A nanobody against a carboxypeptidase-like regulatory domain-containing protein

The surface covered by this nanobody consisted mostly of loops, with a few stretches of strand, and mixed aliphatic and aromatic side chains with acidic groups and exposed backbone. It belonged to a carboxypeptidase-like regulatory domain-containing protein from Alteromonadales. All structures and binding effects described here were predicted by computation, and none was measured.

The target sequence, possibly a single domain of the protein: MFIKERFIKSIKSIILLGLPLMISACQSDTVETETVCTTSLEPGIIIEIVDKASNDPISCGASVILQDSSYDEVLTHPQDSACSDDMNLSGAYERSGFYNVTVSKEGYEDWYAYDVEIESGTCHVKTISLKASMERK

The starting nanobody, 118 residues long: QVQLQESGGGLVQAGGSLRLSCAASAAISRFPAVGWYRQAPGKERAAAAAAASGGITNAADSVKGRFTISRDNAKNTVYLQMNSLKPEDTAVYYCAALDPYSGEYDYWGQGTQVTVSS

Folding the sequences together gives this model.
């Protein structure tokens, strides 16, 4: 009786190791999603950039750096297109993570946000809106 | 002005492969996303594949596993590798780039014809 329990525990341990493989094979029984996802890419972050004192939009000429570990993304206004100061910048398309955000603009102190979490949804990342209220030098 | 120019279209037999190229006049690294759209005869233009600057790609269900989008920043070029082509893939294919300020695909090529014969 005691030997059977020890042997059964050993077999159960071996079976449990084998059972993870069997459970992995049964992963085909996971709940099927009926969600239809679009081919479009969604932004992880949208950033409004304003003057802190006036609340006036100032996005033209601003530069945004999005950093997540070794990943870097730089957002700037394309020089050969029209710019409106009330346009937001968008980035981190379909990329979840924890971002440090830096906004820089001539005449302003750098603005920072740390550990901004971008979460994944079923089809796309869940967009976060940030407001960078920048202080003049 | 950003300019996109597609190449590599043509006639191919069903089951064949084709690679489309899109040369950009500006650094493609400045676009948060690039994509390929297609317009079949009598149909509206629809997304085929897209690539974010962070490396995430997506493709329409009808082409998943057959079409692969890639970016080559050094060559300033976007590619669409099309395998196991079907007659229903017959369309004009357009390269497009997303503007970070609008969040829309504002830059388009003129298109390249792909024809898949049975």
């Amino acid at each position: 009786m005691f030997i059977k329990e020890r042997f059964i525990k050993s077999i159960k341990s071996i079976i449990l190791l084998g059972l993870p493989l069997m459970i992995s094979a049964c992963q085909s029984d996971t709940v099927e999603t009926e969600t239809v996802c679009t081919t479009s890419l969604e932004p992880g972050i949208i950033i409004e950039i304003v003057d802190k004192a006036s609340n006036d939009p100032i996005s033209c000429g601003a530069s945004v750096i999005l950093q997540d570990s070794s990943y870097d993304e730089v957002l700037t206004h394309p020089q050969d297109s029209a710019c409106s100061d009330d346009m937001n910048l968008s980035g981190a398309y379909e990329r979840s993570g924890f971002y440090n955000v830096t906004v820089s603009k001539e005449g302003y102190e750098d603005w920072y946000a740390y550990d901004v979490e971008i979460e994944s949804g079923t089809c796309h990342v869940k967009t976060i809106s940030l407001k960078a209220s920048m202080e003049r030098k | 002005q950003v300019q996109l120019q597609e190449s590599g279209g043509g006639l191919v037999q069903a089951g064949g492969s084709l690679r489309l190229s899109c040369a950009a006049s500006a650094a493609i690294s400045r676009f948060p996303a690039v994509g390929w759209y297609r317009q079949a005869p009598g149909k509206e233009r629809a997304a085929a594949a897209a690539a974010a600057s962070g490396g995430i790609t997506n493709a329409a269900d009808s082409v998943k596993g057959r079409f692969t989008i890639s970016r080559d920043n050094a060559k300033n070029t976007v590619y669409l590798q099309m395998n196991s082509l079907k007659p229903e893939d017959t369309a004009v294919y357009y390269c497009a780039a997303l503007d970070p300020y609008s969040g829309e695909y504002d830059y388009w090529g003129q298109g390249t014809q792909v024809t898949v014969s049975s």

Numbering ran sequentially along each chain, without an antibody scheme. At the outset, binder Pro32 (CDR1), Ala52 (CDR2) and Leu98 (CDR3) gathered around target Tyr93. Other CDR2 residues met target Thr39, Leu41 and Glu94, while in CDR3, Pro100 hydrogen-bonded to target Ser90 and Tyr101 lay against a largely nonpolar patch. Each step altered the best design so far, called the parent, and was compared with it.

The N58R variant looked like a far better binder than the parent in the predictions. In CDR2, Asn58 had hydrogen-bonded to the backbone of target Thr38 and Thr39. Arginine gave up those bonds but stayed against Thr39, formed a salt bridge with target Glu94 and bonded to the backbone of target Cys123. Its length and positive charge probably suited partners beyond the reach of asparagine. N58R was carried forward.

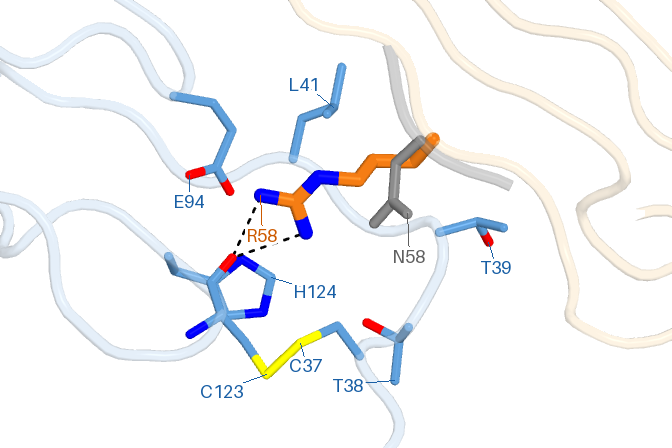
N58R beside target Thr39, Glu94 and Cys123, with the old side chain in gray, the new one in orange and target residues in blue. Dashes in these pictures mark polar contacts in a single prediction; some don't hold up in repeat predictions, and the text doesn't count them.

Binding with Y101D was predicted to worsen greatly. The CDR3 tyrosine had rested against target Ser59, Thr76, His77, Cys83, Met87 and Leu89, and bonded to the Ser59 backbone. Aspartate bonded to His77 and touched target Pro78 and Met87, but left much of the patch, and the backbone pairing of binder Pro100 with target Ser90 disappeared. A small carboxylate was presumably a poor replacement for a broad ring here.

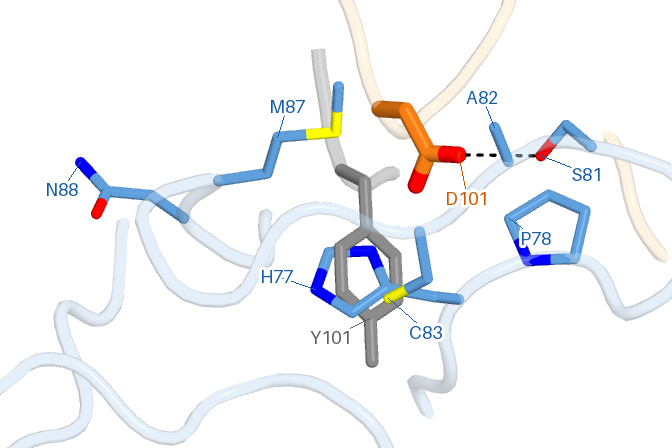
Y101D with target His77, Pro78, Cys83 and Met87.

For L98Y+G103F, the computed binding outlook was strongly negative. Both sites lay in CDR3. Tyr98 retained the leucine's contact with target Tyr93, and Phe103 reached target Ile46, whereas the glycine had only grazed the surface. The nanobody shifted, however, and its Ala52 left Tyr93. The added bulk may have displaced it, although neither substitution could be blamed alone.

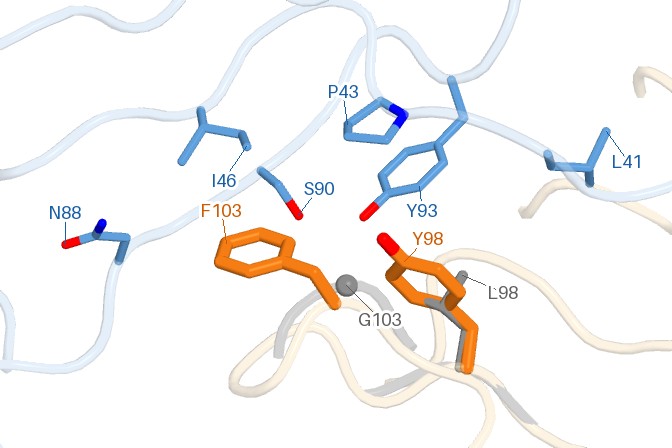
L98Y+G103F with target Ile46, Ser90 and Tyr93, the old binder overlaid on the new pose.

The next change was A52P+G103S, and the modelled hold on the target was neither tighter nor looser. Pro52 in CDR2 added target Leu41 to the alanine's contact with Tyr93, and Ser103 in CDR3 made a new hydrogen bond to target Ser90. Meanwhile, binder Asp99 lost touch with target Pro78. Gains and losses may have cancelled, and the parent was retained.

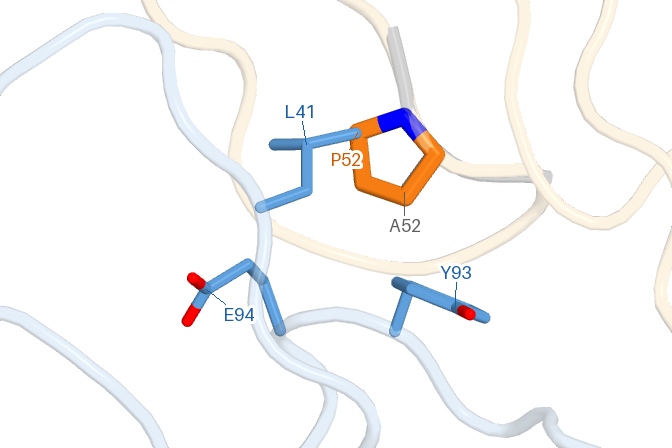
A52P with target Leu41, Tyr93 and Glu94.

The computational reading of Y101H was that affinity probably did not really differ. Histidine preserved the tyrosine's contacts with target His77, Cys83, Met87 and Leu89 and still offered a hydrogen bond to target Ser59. Set beside the aspartate result, this suggested that the site needed a flat ring with a polar edge. The parent kept its tyrosine.

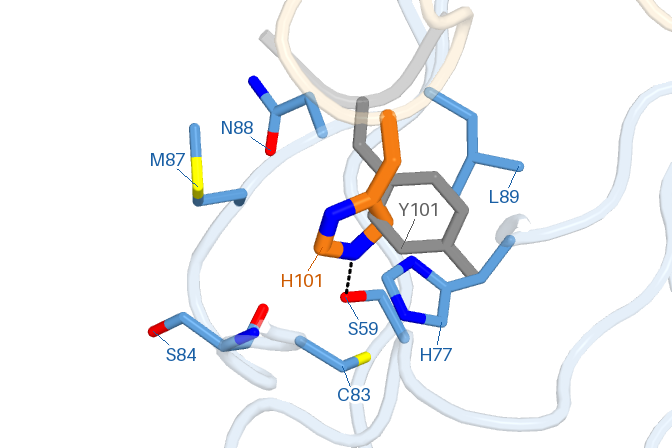
Y101H among target Ser59, His77, Cys83, Met87 and Leu89.

P100V probably impaired binding, according to the model. Valine maintained the hydrogen bonds from this CDR3 backbone to target Ser90, but leaned on target Leu75 where proline had met Pro78. Next door, binder Tyr101 fitted less closely against target Ser59. Proline's restricted backbone may have helped hold the loop in shape, and it stayed in the parent.

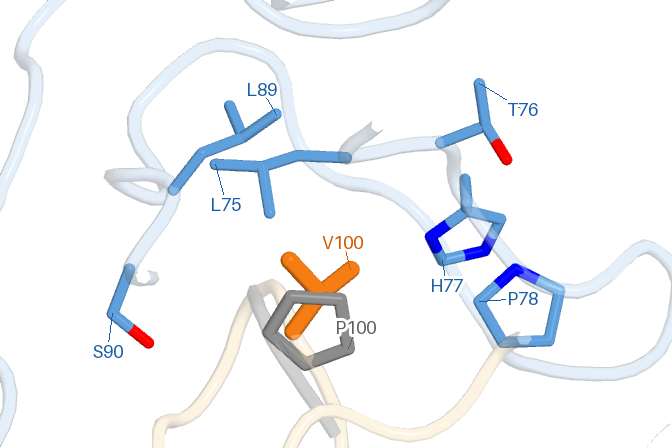
P100V with target Leu75, Pro78 and Ser90.

The G54W+L98F variant looked, by prediction, like a much worse binder than the parent. Gly54 in CDR2 had lain at the edge of target Tyr71 and Arg95, and Leu98 in CDR3 against target Tyr93. The variant could not be placed reliably on the target, so no new contacts were available to explain the result. Crowding by either ring was one possibility.

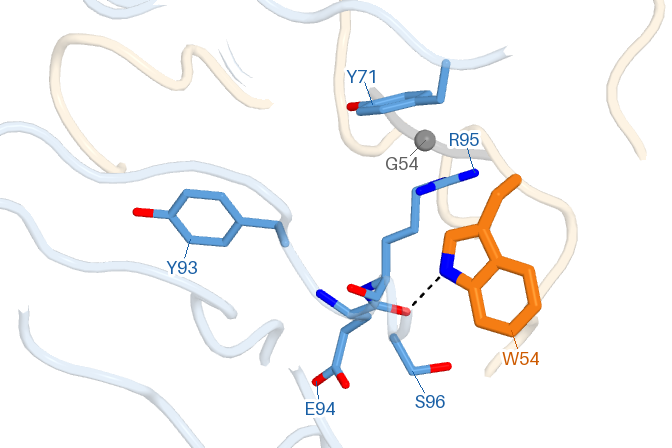
G54W with target Tyr71, Tyr93 and Arg95.

Binding with R58H+Y105L was expected to worsen sharply. Binder Arg58 had engaged target Thr39, Glu94 and Cys123, while Tyr105 in CDR3 only brushed target Leu41. The bound arrangement was again uncertain. A shorter, mostly neutral histidine would be unlikely to preserve the salt bridge, but its effect was not separated from that of Y105L.

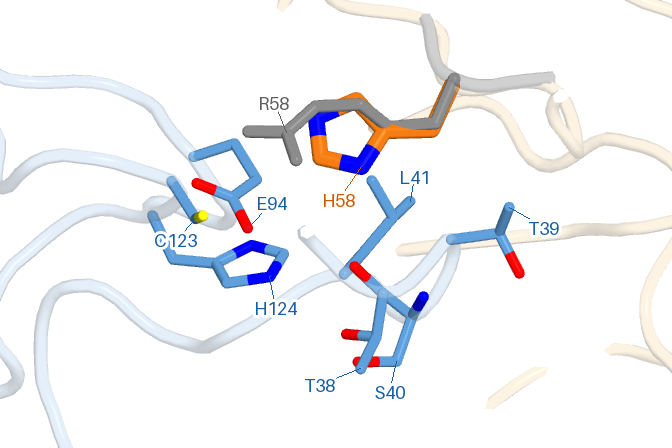
R58H with target Thr39, Glu94, Cys123 and His124.

The predicted binding outlook for P32A+P100F was negative. Ala32 in CDR1 still touched target Tyr93. Phe100 in CDR3 kept the bonds to target Ser90 and exchanged target Pro78 for Glu73, Leu75 and Gly91, while binder Tyr101 lost its hold on target Ser59 and bonded to the Ser84 backbone instead. Broader contact apparently did not repay the removal of two prolines and the disturbance of the tyrosine.

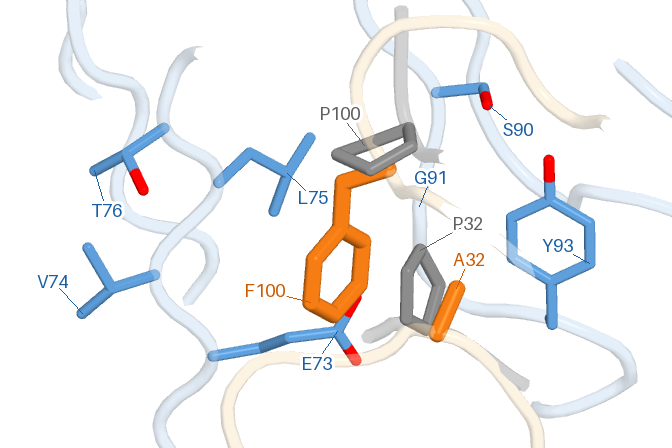
P32A+P100F with target Glu73, Leu75, Gly91 and Tyr93.

With the change A33V+A50L, the computed hold on the target became tighter. Ala33 in CDR1 had scarcely reached target Leu41, whereas valine met both Leu41 and Tyr93. Leu50 in CDR2 put a larger side chain against the same Leu41, and binder Arg58 gained a hydrogen bond to target His124. Together the substitutions probably filled nonpolar space that the alanines had left open. Both entered the parent.

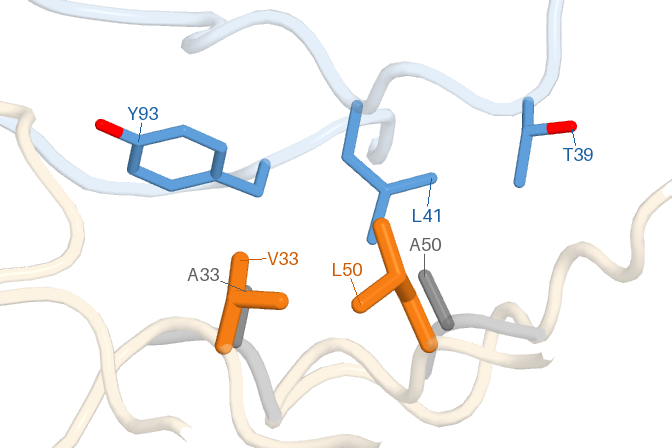
A33V+A50L with target Thr39, Leu41 and Tyr93.

For F31V+S53K, the prediction read as a probable large loss in affinity. Phe31 in CDR1 had rested on target Pro78, and valine found no lasting contact. Lys53 in CDR2 lay against target Glu73, which serine had hardly reached, but formed no salt bridge. Binder Tyr101 also lost its bond to the target Ser59 backbone. The missing ring was a plausible cause, though the lysine could have contributed.

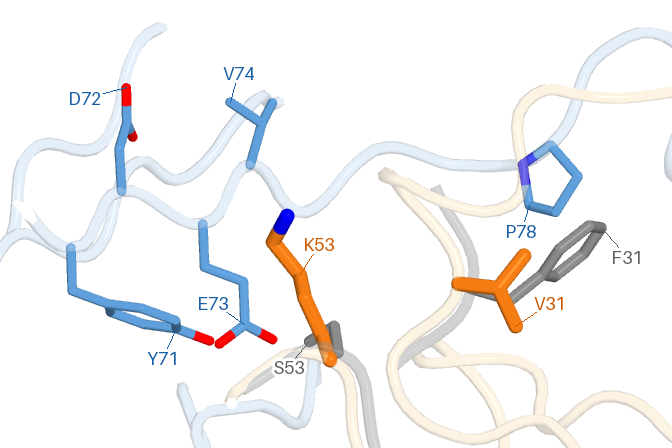
F31V+S53K with target Tyr71, Glu73 and Pro78.

P32H+Y101H probably impaired binding severely, as modelled. His32 in CDR1 kept the proline's contact with target Tyr93 and bonded to the backbone of target Ser90, which lost its backbone pairing with binder Pro100. His101 bonded to target His77 and Ala82 but no longer reached Ser59 or Leu89. Because Y101H alone had been tolerated in an earlier parent, suspicion fell on His32 or on the combination.

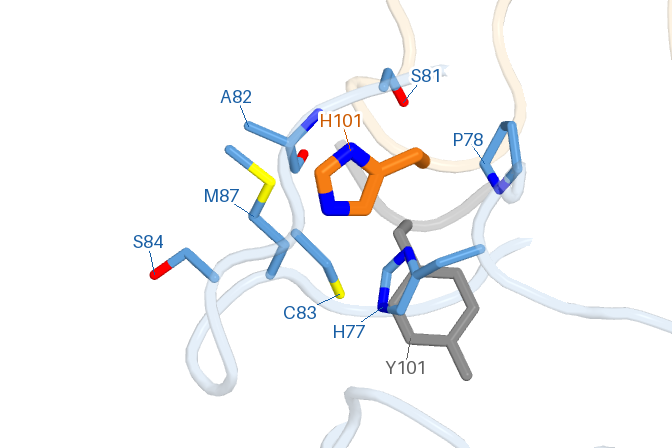
Y101H with target His77, Pro78, Ala82, Cys83 and Met87.

In the computation, the D99S variant looked like neither a better nor a worse binder than the parent. Asp99 in CDR3 had lain against target Pro78, which serine only skimmed. Binder Val2 and Tyr107 gained hydrogen bonds to target Asp80, while binder Tyr101 lost contact with target Ala62 and Thr76. The charge at position 99 seemed dispensable, but the substitution was not kept.

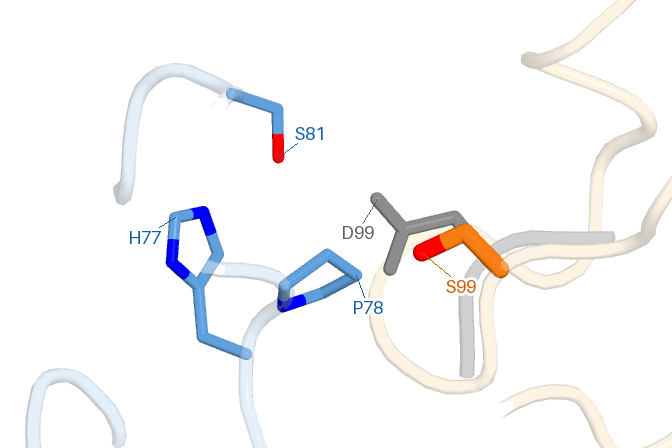
D99S with target His77, Pro78 and Ser81.

Binding with V33R+S102N was predicted to worsen considerably. Binder Val33 had sat against target Leu41 and Tyr93, while Ser102 in CDR3 had no regular partner. No dependable model of the complex emerged. A long, charged arginine in that nonpolar site seemed the likelier difficulty, but this remained an inference from the parent's structure.

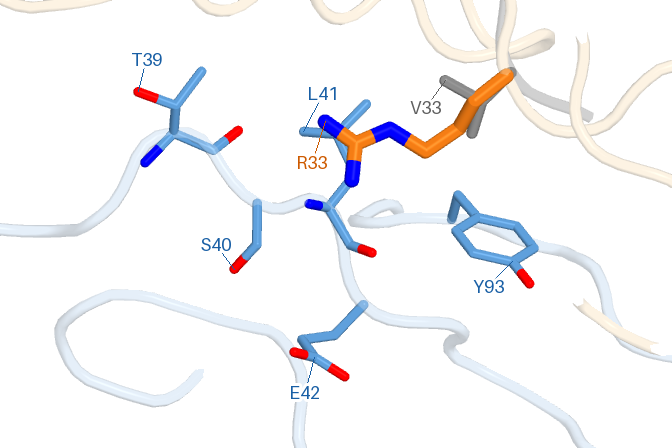
V33R near target Leu41 and Tyr93, with the variant overlaid on the parent's pose.

For S53L+I56T, both in CDR2, the modelled binding outlook was positive. Leu53 settled against target Glu73, where serine had made only glancing contact. Thr56 stayed against target Glu94, as isoleucine had, and added a hydrogen bond to its backbone. The gain could have come from leucine covering the glutamate's methylene groups, from the new bond, or from both. The pair was carried forward.

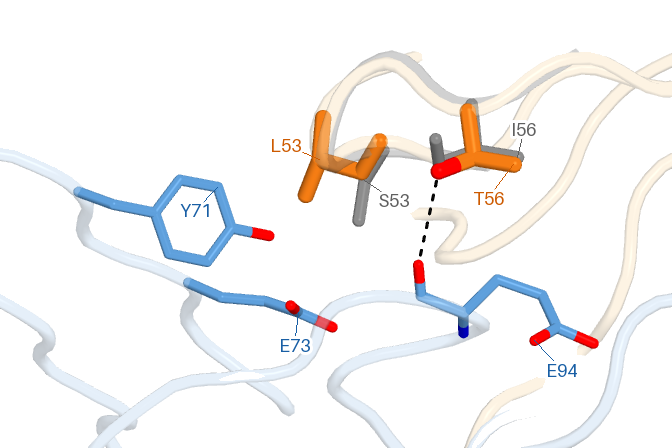
S53L+I56T with target Tyr71, Glu73 and Glu94.

The change L98W+Y107R left the predicted hold on the target far looser. In CDR3, Trp98 still met target Tyr93, and Arg107 traded the tyrosine's contact with target Pro78 for a salt bridge to target Asp80. Binder Pro100 lost target Leu75 and a hydrogen bond to Ser90, and binder Tyr101 lost target Met87. The new ion pair apparently could not offset this disruption. Every aromatic residue tried at position 98 accompanied a large predicted loss, though always alongside another substitution.

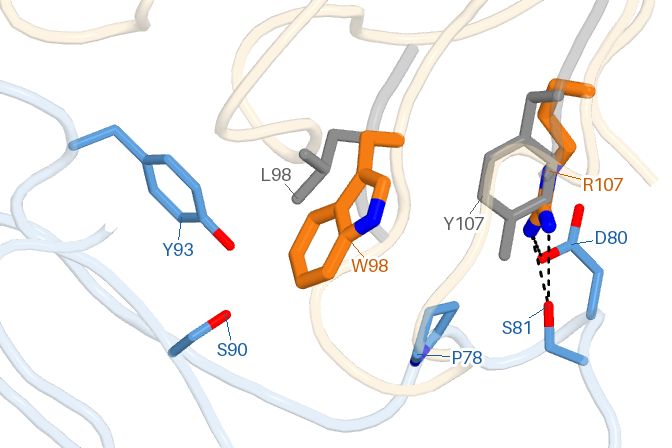
L98W+Y107R with target Pro78, Asp80, Ser90 and Tyr93.

The reading of P100V, now made in the updated parent, was a probable loss in computed affinity. The backbone bonds to target Ser90 survived, but valine lacked the contact that proline now made with target Leu75, and binder Asp99 again parted from target Pro78. Valine had thus fared worse whether or not it touched Leu75, which pointed to loop geometry as proline's contribution. The parent was unchanged.

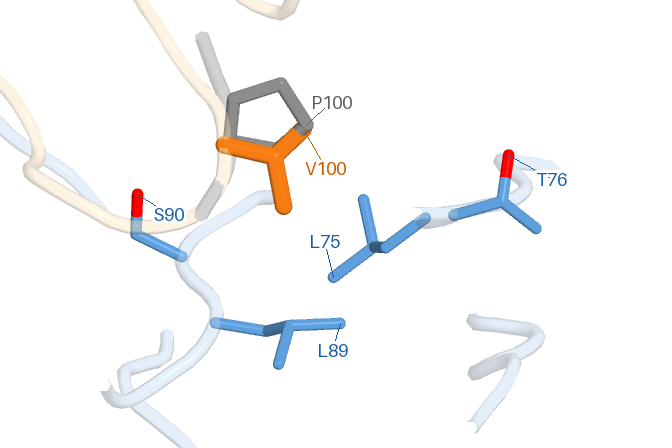
P100V with target Leu75, Leu89 and Ser90.

The best design overall was A33V+A50L+S53L+I56T+N58R. Its interface was modelled with confidence, and it was predicted to bind far better than the starting nanobody.

Its sequence: QVQLQESGGGLVQAGGSLRLSCAASAAISRFPVVGWYRQAPGKERAAAALAALGGTTRAADSVKGRFTISRDNAKNTVYLQMNSLKPEDTAVYYCAALDPYSGEYDYWGQGTQVTVSS

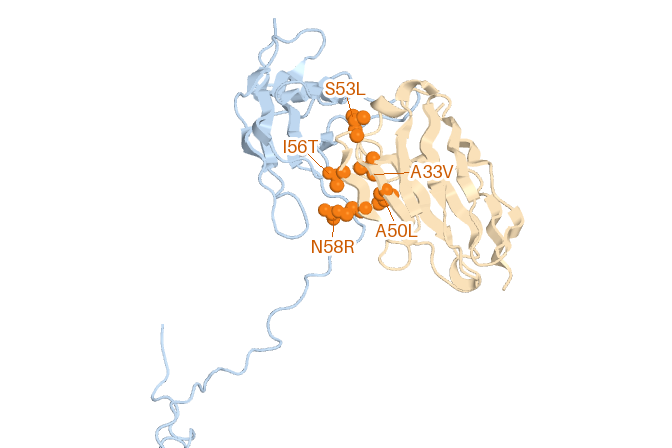
The final complex, with the target in pale blue, the binder in pale orange and the side chains that differ from the start as orange spheres.

Against this target, the predictions favored a long, positive side chain at binder position 58, where arginine reached target Glu94, Cys123 and His124 and gave the only gain traced to a single substitution. They favored moderate aliphatic bulk around target Leu41 and Tyr93, supplied by binder Val33 and Leu50 alongside Pro32, Ala52 and Leu98. As a pair, binder Leu53 and Thr56 suited the side chain of target Glu73 and the backbone of Glu94. In CDR3 the preference was for proline at 100, its backbone paired with target Ser90, and a hydrogen-bonding ring at 101 against target His77, Cys83, Met87 and Leu89.

The predictions disfavored aspartate at binder position 101 and the replacement of Pro100. On the weaker evidence of paired substitutions, they also argued against aromatic bulk at 98, arginine at 33, histidine at 32 or 58, and removal of the ring at 31. New contacts tended to help when they filled space around CDR1 and CDR2 while leaving the seating of CDR3 intact.